The surface this binder covers on its target, a bacterial muconolactone isomerase domain-containing protein, combines a helical face, hydrophobic side chains from nearby strands, and a partly polar loop. The binder is a nanobody of 126 residues.

Target sequence: MQILAVSKVAQGATMEKVSEHGPHEVKHTMEAYLDGKIRNFWFQVNRPGVVFILECENEDEARSILNEQPFVDVGLMEFDVFPLQPLLPFGTLIGRKLAF

Starting nanobody: QVQLVESGGGLVQAGDSLRLSCAASGRGFSLYAMGWFRQALGKEREFVAVISGNGDWTYYTDSVKGRFTISRDNAKNTVYLQMNSLKPEDTAVYYCARKDQPLGYFPYDPKEYDYWGQGTQVTVSS

Here is the predicted structure of the unmutated complex.
């Protein structure tokens, strides 16, 4: 299933702590994309942080994937998660049952 | 071409207030985050405050939190820094900056800002 993950970044982070973990955050995000765990990644326009679309089985797996992010691990970032389903009209319009 | 022009600097006494303004040229002002930075004599340029393009998110360096307020008027293409309870340690050249790239994770690094004003001097005497 796909799960929307929206980040919030810590307000008290020092530039030193951010610079220390920033390259690892980028690398880990790219690895998760290549492993098929992250399907899309975007920055937010009017708030700092990222939005991910995750590919996993459930919310518990989504949090497990997100907790591997370096910024999450060191307390610089956290995520809200929103499990998603396909729009029902897509299946109805083409005479198909939706699958997850 | 984007131009940023700061104004409102000057010489004041400790405890006084100043309001800095930064007039921006060009279209799409509301799409871009704006920041204030400062550089004291003999020091590196440091982050002061940032505001998102729509004005809904702000962040401040710890030394100014509760004393300084960043705001914007997108109809006037202007960003402001209200500086209250000024201290001699606030003495610096203050720069307005525009960030064309997304806010990212932590928009404190001056290297991530694309356009800069010429600066306005703020001097706070004891």
């Amino acid at each position: 299933m796909q799960i929307l993950a929206v980040s919030k970044v810590a307000q008290g982070a020092t530039m030193e702590k951010v610079s220390e973990h920033g390259p690892h955050e980028v690398k880990h995000t790219m690895e998760a994309y290549l492993d098929g765990k992250i399907r899309n990644f975007w920055f937010q326009v009017n708030r700092p942080g990222v939005v991910f679309i995750l590919e996993c089985e459930n919310e518990d797996e989504a949090r497990s994937i997100l907790n591997e992010q370096p910024f999450v691990d060191v307390g610089l970032m956290e995520f809200d998660v929103f499990p998603l389903q396909p729009l029902l009209p897509f299946g109805t319009l083409i005479g198909r049952k939706l699958a997850f | 071409q984007v131009q940023l022009v700061e104004s409102g600097g000057g010489l004041v006494q400790a405890g006084d207030s100043l309001r800095l303004s930064c007039a921006a040229s060009g279209r799409g002002f509301s799409l871009y985050a704006m920041g204030w930075f400062r550089q004291a004599l003999g020091k590196e340029r440091e982050f002061v405050a940032v505001i998102s393009g729509n004005g809904d998110w702000t962040y401040y360096t710890d030394s100014v939190k509760g004393r300084f307020t960043i705001s914007r008027d997108n109809a006037k293409n202007t960003v402001y820094l209200q500086m209250n309870s000024l201290k001699p340690e606030d003495t610096a050249v203050y720069y307005c900056a525009r960030k064309d790239q997304p806010l990212g994770y932590f928009p404190y690094d001056p290297k991530e800002y694309d356009y800069w004003g010429q600066g306005t001097q703020v001097t706070v005497s004891s």

Residues are numbered sequentially along each chain, not by an antibody scheme. The target's helices contribute Met15, Glu16, Val18, Ser19 and Phe71, its strands contribute Phe43, Val50 and Met77, and the loop runs from Gln44 to Pro48. Every structure and outcome here is computed, with nothing measured in a laboratory. All replacements are in the binder.

## Trial 1: Trp57Val

Trp57 in CDR2 lies against the target's Arg47 and Pro48. The Trp57Val variant's predicted affinity sinks far below that of the starting design, which is kept. The variant cannot be placed reliably on the target, but valine is probably too small to cover the loop as the broad indole ring does.

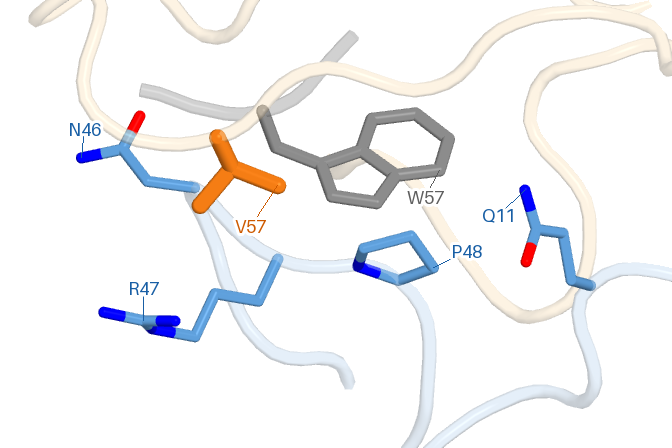
Trp57Val beside target Asn46, Arg47 and Pro48, with the old side chain gray, the new one orange and the target's residues blue. The close-ups each come from a single predicted structure, whose polar contacts are dashed; the text goes by what most predictions agree on, which may be fewer bonds.

## Trial 2: Leu103Met and Tyr108Glu

In CDR3, Leu103 rests on target Asn46, Arg47 and Pro48, and Tyr108 on target Met15. Modelled binding after Leu103Met and Tyr108Glu moves downward from the starting design. No dependable structure emerges. A charged glutamate may suit Met15 poorly, or flexible methionine may hold the loop less well, and the trial cannot separate these possibilities.

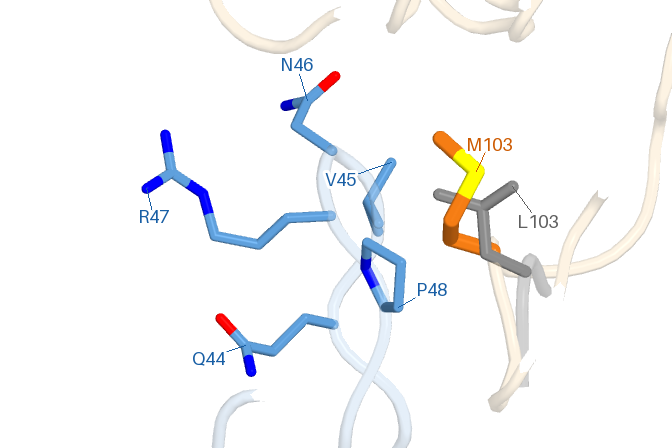
Leu103Met beside the target loop from Gln44 to Pro48.

## Trial 3: Leu103Phe, Gly104Glu, Phe106Leu and Asp109Tyr

These replacements all fall in CDR3. Leu103 lies on the target loop, Gly104 makes a backbone hydrogen bond with target Gly49, Phe106 sits among target Val9, Ala13, Val18, Phe71 and Leu76, and Asp109 touches target Met15. In the model, the combination appears to leave the nanobody far worse at binding than the starting design. Its position on the target becomes uncertain. Crowding at 103 and 104 is plausible, though no single replacement can be blamed.

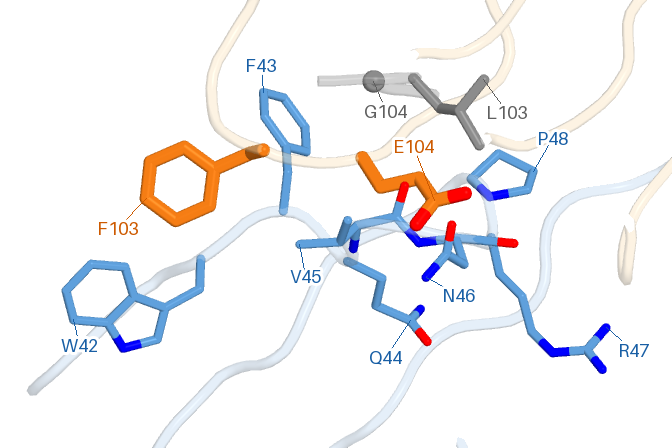
Leu103Phe and Gly104Glu, laid onto the earlier design's pose, near target Trp42 through Pro48.

## Trial 4: Asn54Asp, Leu103Ile, Phe106Asp and Asp109Leu

Asn54 in CDR2 touches target Asn46 and makes a backbone hydrogen bond to it. Leu103 meets the same loop, Phe106 the hydrophobic patch around target Val18, and Asp109 target Met15. With Asn54Asp, Leu103Ile, Phe106Asp and Asp109Leu built in, the nanobody is predicted to be a tighter partner, and it becomes the best design so far.

The binder shifts on the target. Ile103 forms a backbone hydrogen bond with target Val45, while Gly104 loses its bond to Gly49. The binder's Tyr59 leaves target Gln11 and hydrogen-bonds to Glu16 and the Met15 backbone. Asp54 still touches Asn46, but Asp106 only grazes target Ser19, and Leu109 has no lasting contact. The new hydrogen bonds may outweigh the lost phenylalanine packing, although the credit belongs to the set as a whole.

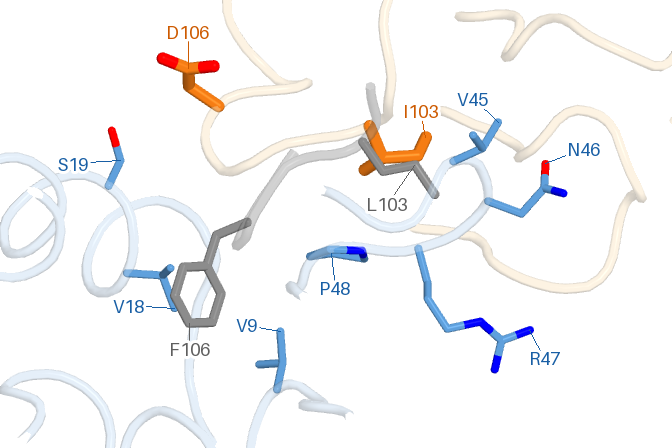
Leu103Ile and Phe106Asp with target Val9, Val18, Ser19 and Val45 through Pro48.

## Trial 5: Asp54Tyr and Tyr59Trp

Asp54Tyr and Tyr59Trp enlarge the CDR2 residues that meet target Asn46 and target Met15 and Glu16, respectively. Set against the best design so far, the variant is predicted to bind much more weakly. The model finds no convincing arrangement for it. Tryptophan lacks the tyrosine hydroxyl, so lost hydrogen bonds are a possible cause, as is extra bulk at either site.

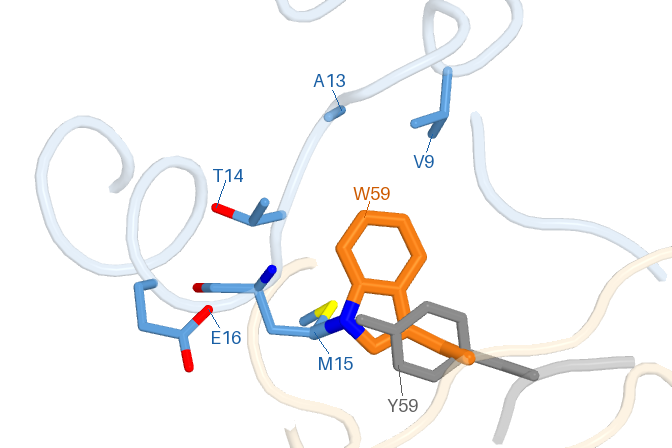
Tyr59Trp near target Val9 and Ala13 through Glu16.

## Trial 6: Leu31Arg and Tyr108Leu

Leu31 in CDR1 just brushes target Val45. Tyr108 lies across target Met15, Glu16 and Ser19, hydrogen-bonding to the serine. The predicted affinity of the variant with Leu31Arg and Tyr108Leu rises above that of the best design so far, and both replacements are carried forward.

Arg31 remains at the margin, and Leu108 keeps the contacts with Met15 and Glu16. Elsewhere, the binder's Asp54 gains a salt bridge with target Arg47, and its Tyr105 reaches target Glu25 and Val26. The smaller leucine may let the binder settle more closely, but a contribution from arginine cannot be excluded.

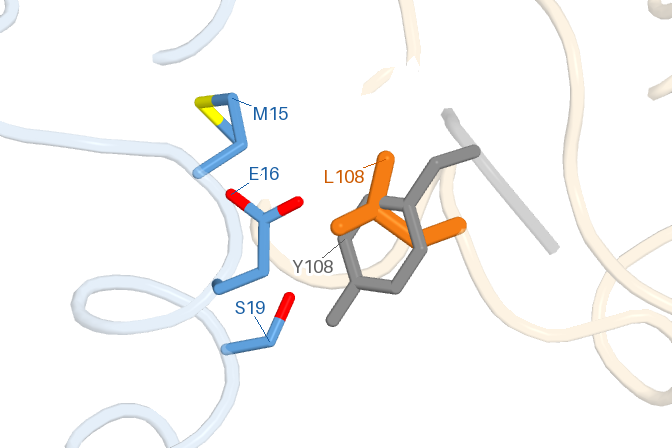
Tyr108Leu against target Met15, Glu16 and Ser19.

## Trial 7: Asp106Phe and Leu108Tyr

Asp106 now hydrogen-bonds to target Ser19, and Leu108 covers target Met15 and Glu16. Asp106Phe and Leu108Tyr restore the starting residues. Modelled binding moves sharply downward relative to the best design so far. Both rings press on Ser19, with Tyr108 hydrogen-bonding to it, and Tyr105 loses target Val26. Phe106 does not regain its original hydrophobic patch, so the rings may crowd the helix in this orientation.

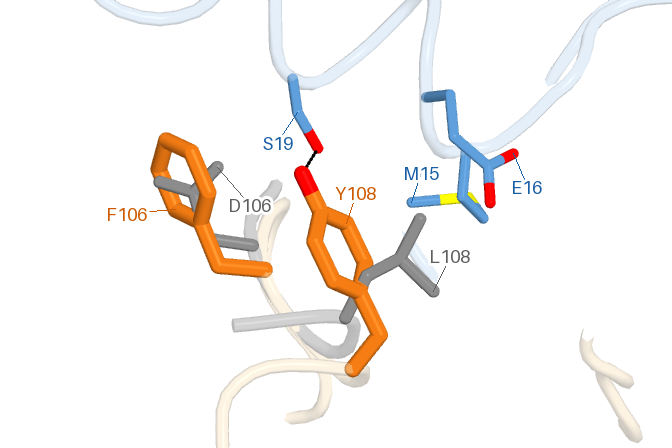
Leu108Tyr and Asp106Phe beside target Met15, Glu16 and Ser19.

## Trial 8: Asp54Met

Asp54 hydrogen-bonds to target Asn46 and pairs with the positive charge of Arg47. In the model, Asp54Met appears to leave the nanobody worse at binding than the best design so far. Methionine preserves the packing and the backbone hydrogen bond at Asn46, but loses the side-chain hydrogen bond and the salt bridge. This suggests that the carboxylate itself is useful here.

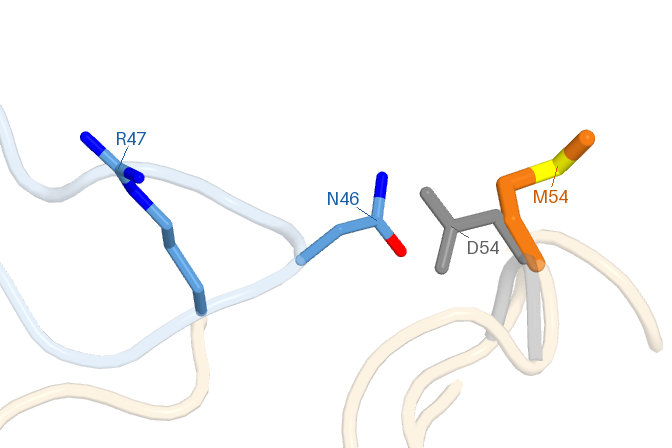
Asp54Met next to target Asn46 and Arg47.

## Trial 9: Asp54Asn, Trp57Tyr, Ile103Phe and Asp106Phe

Asp54, Trp57 and Ile103 all contact the target loop, with Trp57 also reaching target Met15, while Asp106 bonds to target Ser19. Given Asp54Asn, Trp57Tyr, Ile103Phe and Asp106Phe, the nanobody is expected to be a far looser partner than the best design so far.

The binder moves, and Phe106 returns to target Val9, Val18, Phe71 and Leu76. Tyr57 and Phe103 stay on the loop, but Asn54 scarcely reaches Asn46, and Tyr59 loses its hold on Met15. Refilling the hydrophobic patch apparently does not repay those losses.

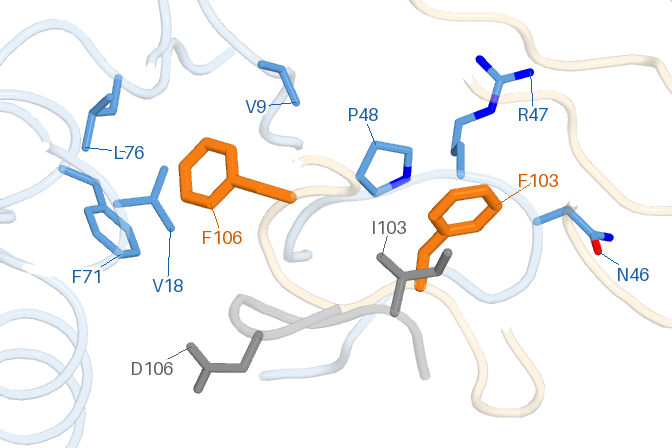
Ile103Phe and Asp106Phe with target Asn46 through Pro48, Val9, Val18, Phe71 and Leu76.

## Trial 10: Arg31Ile and Tyr105Trp

Arg31 only skims target Val45, whereas Tyr105 in CDR3 nestles among target Val18, Glu25, Val26, Phe43, Val50, Phe71 and Met77. Compared with the best design so far, the variant with Arg31Ile and Tyr105Trp is predicted to bind more weakly. Ile31 stays peripheral. Trp105 gains target Gly49 but loses Glu25, Val26 and a backbone hydrogen bond to Ser19. A poorer fit of the larger ring is the likelier cause, though it is not tested alone.

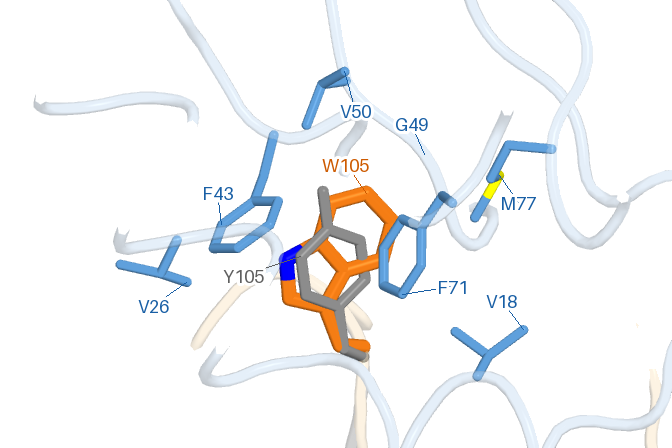
Tyr105Trp among target Val18, Val26, Phe43, Val50, Phe71 and Met77.

## Trial 11: Asp106His

Asp106 meets the target through its hydrogen bond to Ser19. The Asp106His variant's computed affinity rises above that of the best design so far, and histidine is kept. It both hydrogen-bonds to Ser19 and lies against it. Nearby, the binder's Pro102 gains contact with target Val45, and Ile103 regains its backbone bond there. The compact polar ring probably adds packing without giving up hydrogen bonding.

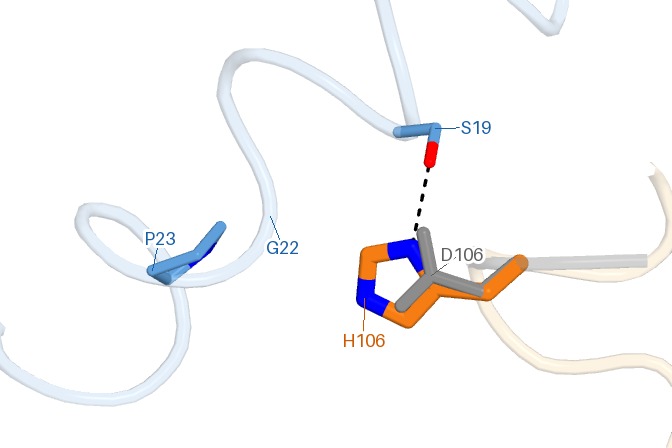
Asp106His near target Ser19, Gly22 and Pro23.

## Trial 12: Gly104Ala

Gly104 lies just within reach of target Met15, Phe43, Arg47 and Pro48. Modelled binding after Gly104Ala moves steeply downward from the best design so far. Alanine presses on Pro48. Although CDR2 gains hydrogen bonds to target Asn46, Pro102 loses Val45, and Ile103 loses both its bond to Val45 and its contact with Asn46. Even a methyl group seems to disturb CDR3, through lack of room or restricted backbone angles.

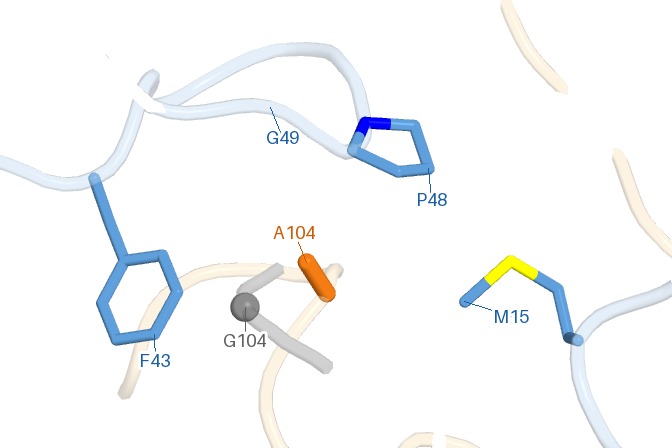
Gly104Ala among target Met15, Phe43, Pro48 and Gly49.

## Trial 13: Ser52Thr

Ser52 in CDR2 sits against target Asn46. In the model, Ser52Thr appears to leave the nanobody a poorer binder than the best design so far. Threonine still touches Asn46, but the binder's Gly53 loses its backbone bond to that residue, and Ile103 loses its Asn46 contact and Val45 bond. The added methyl may nudge the target loop away from both CDRs.

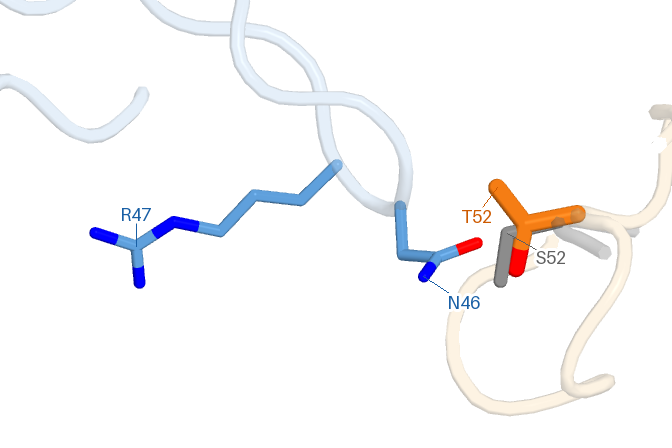
Ser52Thr beside target Asn46 and Arg47.

## Trial 14: Leu108Ile

Leu108 rests on target Met15 and Glu16. With Leu108Ile, the nanobody is predicted to be about as tight a partner as the best design so far, so leucine stays. Isoleucine keeps these contacts and adds target Ser19, while Asp54 gains a hydrogen bond to target Asn46. The additions bring no clear benefit, and the site seems to accept either branching pattern.

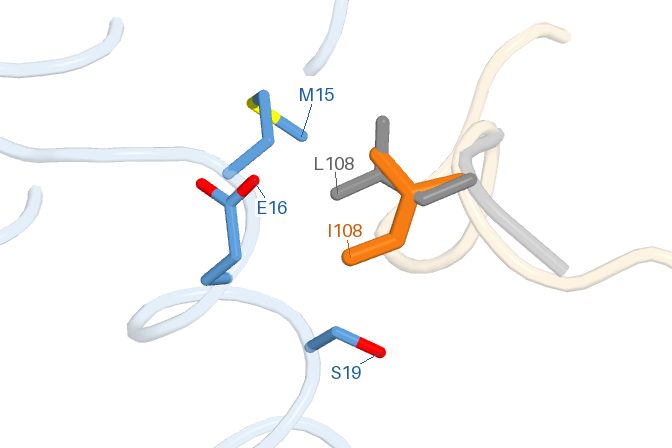
Leu108Ile against target Met15, Glu16 and Ser19.

## Trial 15: Ser52Tyr, Asp56Pro, Gly104Ser and Tyr105Leu

In CDR2, Ser52 touches target Asn46 and Asp56 grazes Arg47. In CDR3, Gly104 skirts the target loop and Tyr105 occupies the hydrophobic pocket. Against the best design so far, the combined variant is predicted to bind far more weakly. No trustworthy complex is available to explain why. Enlarging positions 52 and 104 repeats earlier difficulties, while proline may distort CDR2 and leucine may underfill the pocket.

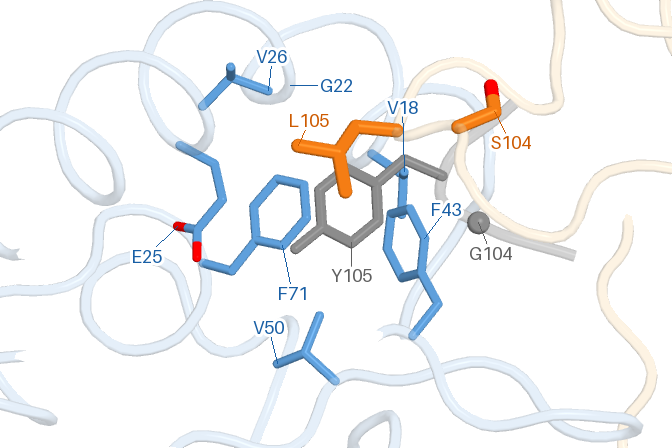
Tyr105Leu and Gly104Ser with target Val18, Glu25, Val26, Phe43, Val50 and Phe71.

## Trial 16: Ile103Phe

Ile103 lies along target Asn46, Arg47 and Pro48, with its backbone bonded to that of Val45. The Ile103Phe variant's predicted affinity sinks far below that of the best design so far. Phenylalanine still covers the loop but lacks the Val45 bond. Despite new backbone bonds elsewhere, Pro102 loses target Val45, Tyr59 its packing on target Glu16, and His106 its bond to target Ser19. The larger ring probably unsettles the fit across the interface.

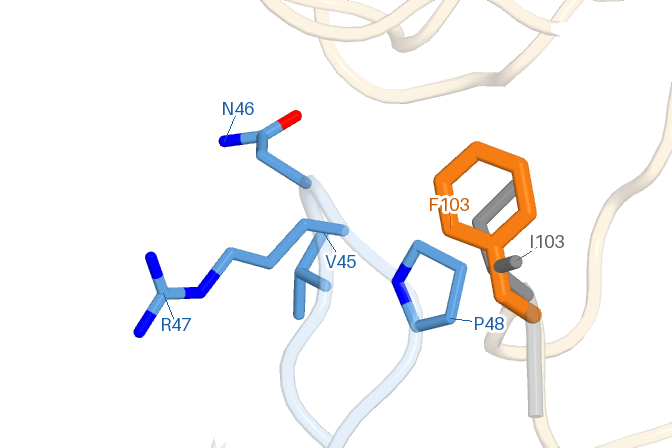
Ile103Phe along target Val45, Asn46, Arg47 and Pro48.

## What the target asks of a binder

The best design overall comes from trial 11 and is predicted to bind far better than the start. It carries Leu31Arg, Asn54Asp, Leu103Ile, Phe106His, Tyr108Leu and Asp109Leu.

Final nanobody: QVQLVESGGGLVQAGDSLRLSCAASGRGFSRYAMGWFRQALGKEREFVAVISGDGDWTYYTDSVKGRFTISRDNAKNTVYLQMNSLKPEDTAVYYCARKDQPIGYHPLLPKEYDYWGQGTQVTVSS

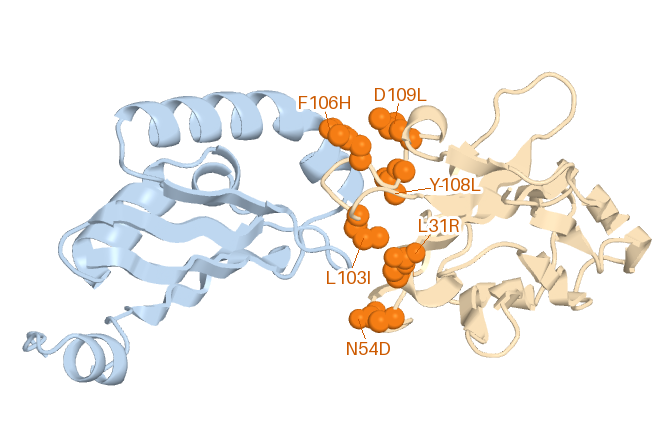
The final complex, with the target pale blue, the binder pale orange and the side chains that differ from the start as orange spheres.

The predictions favor a close fit around the target loop from Val45 to Pro48. The binder achieves this with a small serine at 52, a carboxylate at 54 facing Arg47, a broad tryptophan at 57, and an aliphatic isoleucine at 103 whose backbone pairs with Val45, followed by glycine at 104.

Across the helices and strands, they favor Tyr105 in the pocket around target Phe43 and Phe71, and Tyr59 hydrogen-bonded to target Met15 and Glu16. Histidine at 106 suits target Ser19, and either leucine or isoleucine serves at 108. Positions 31 and 109 make little contact, and their separate contributions remain unknown.

The clearest things to avoid in these predictions are added bulk at 52, 103 or 104 and loss of the charge at 54. Replacing the aromatic residues at 57, 59 or 105, or returning phenylalanine to 106, also looks unfavorable, although among these only position 57 is tested alone.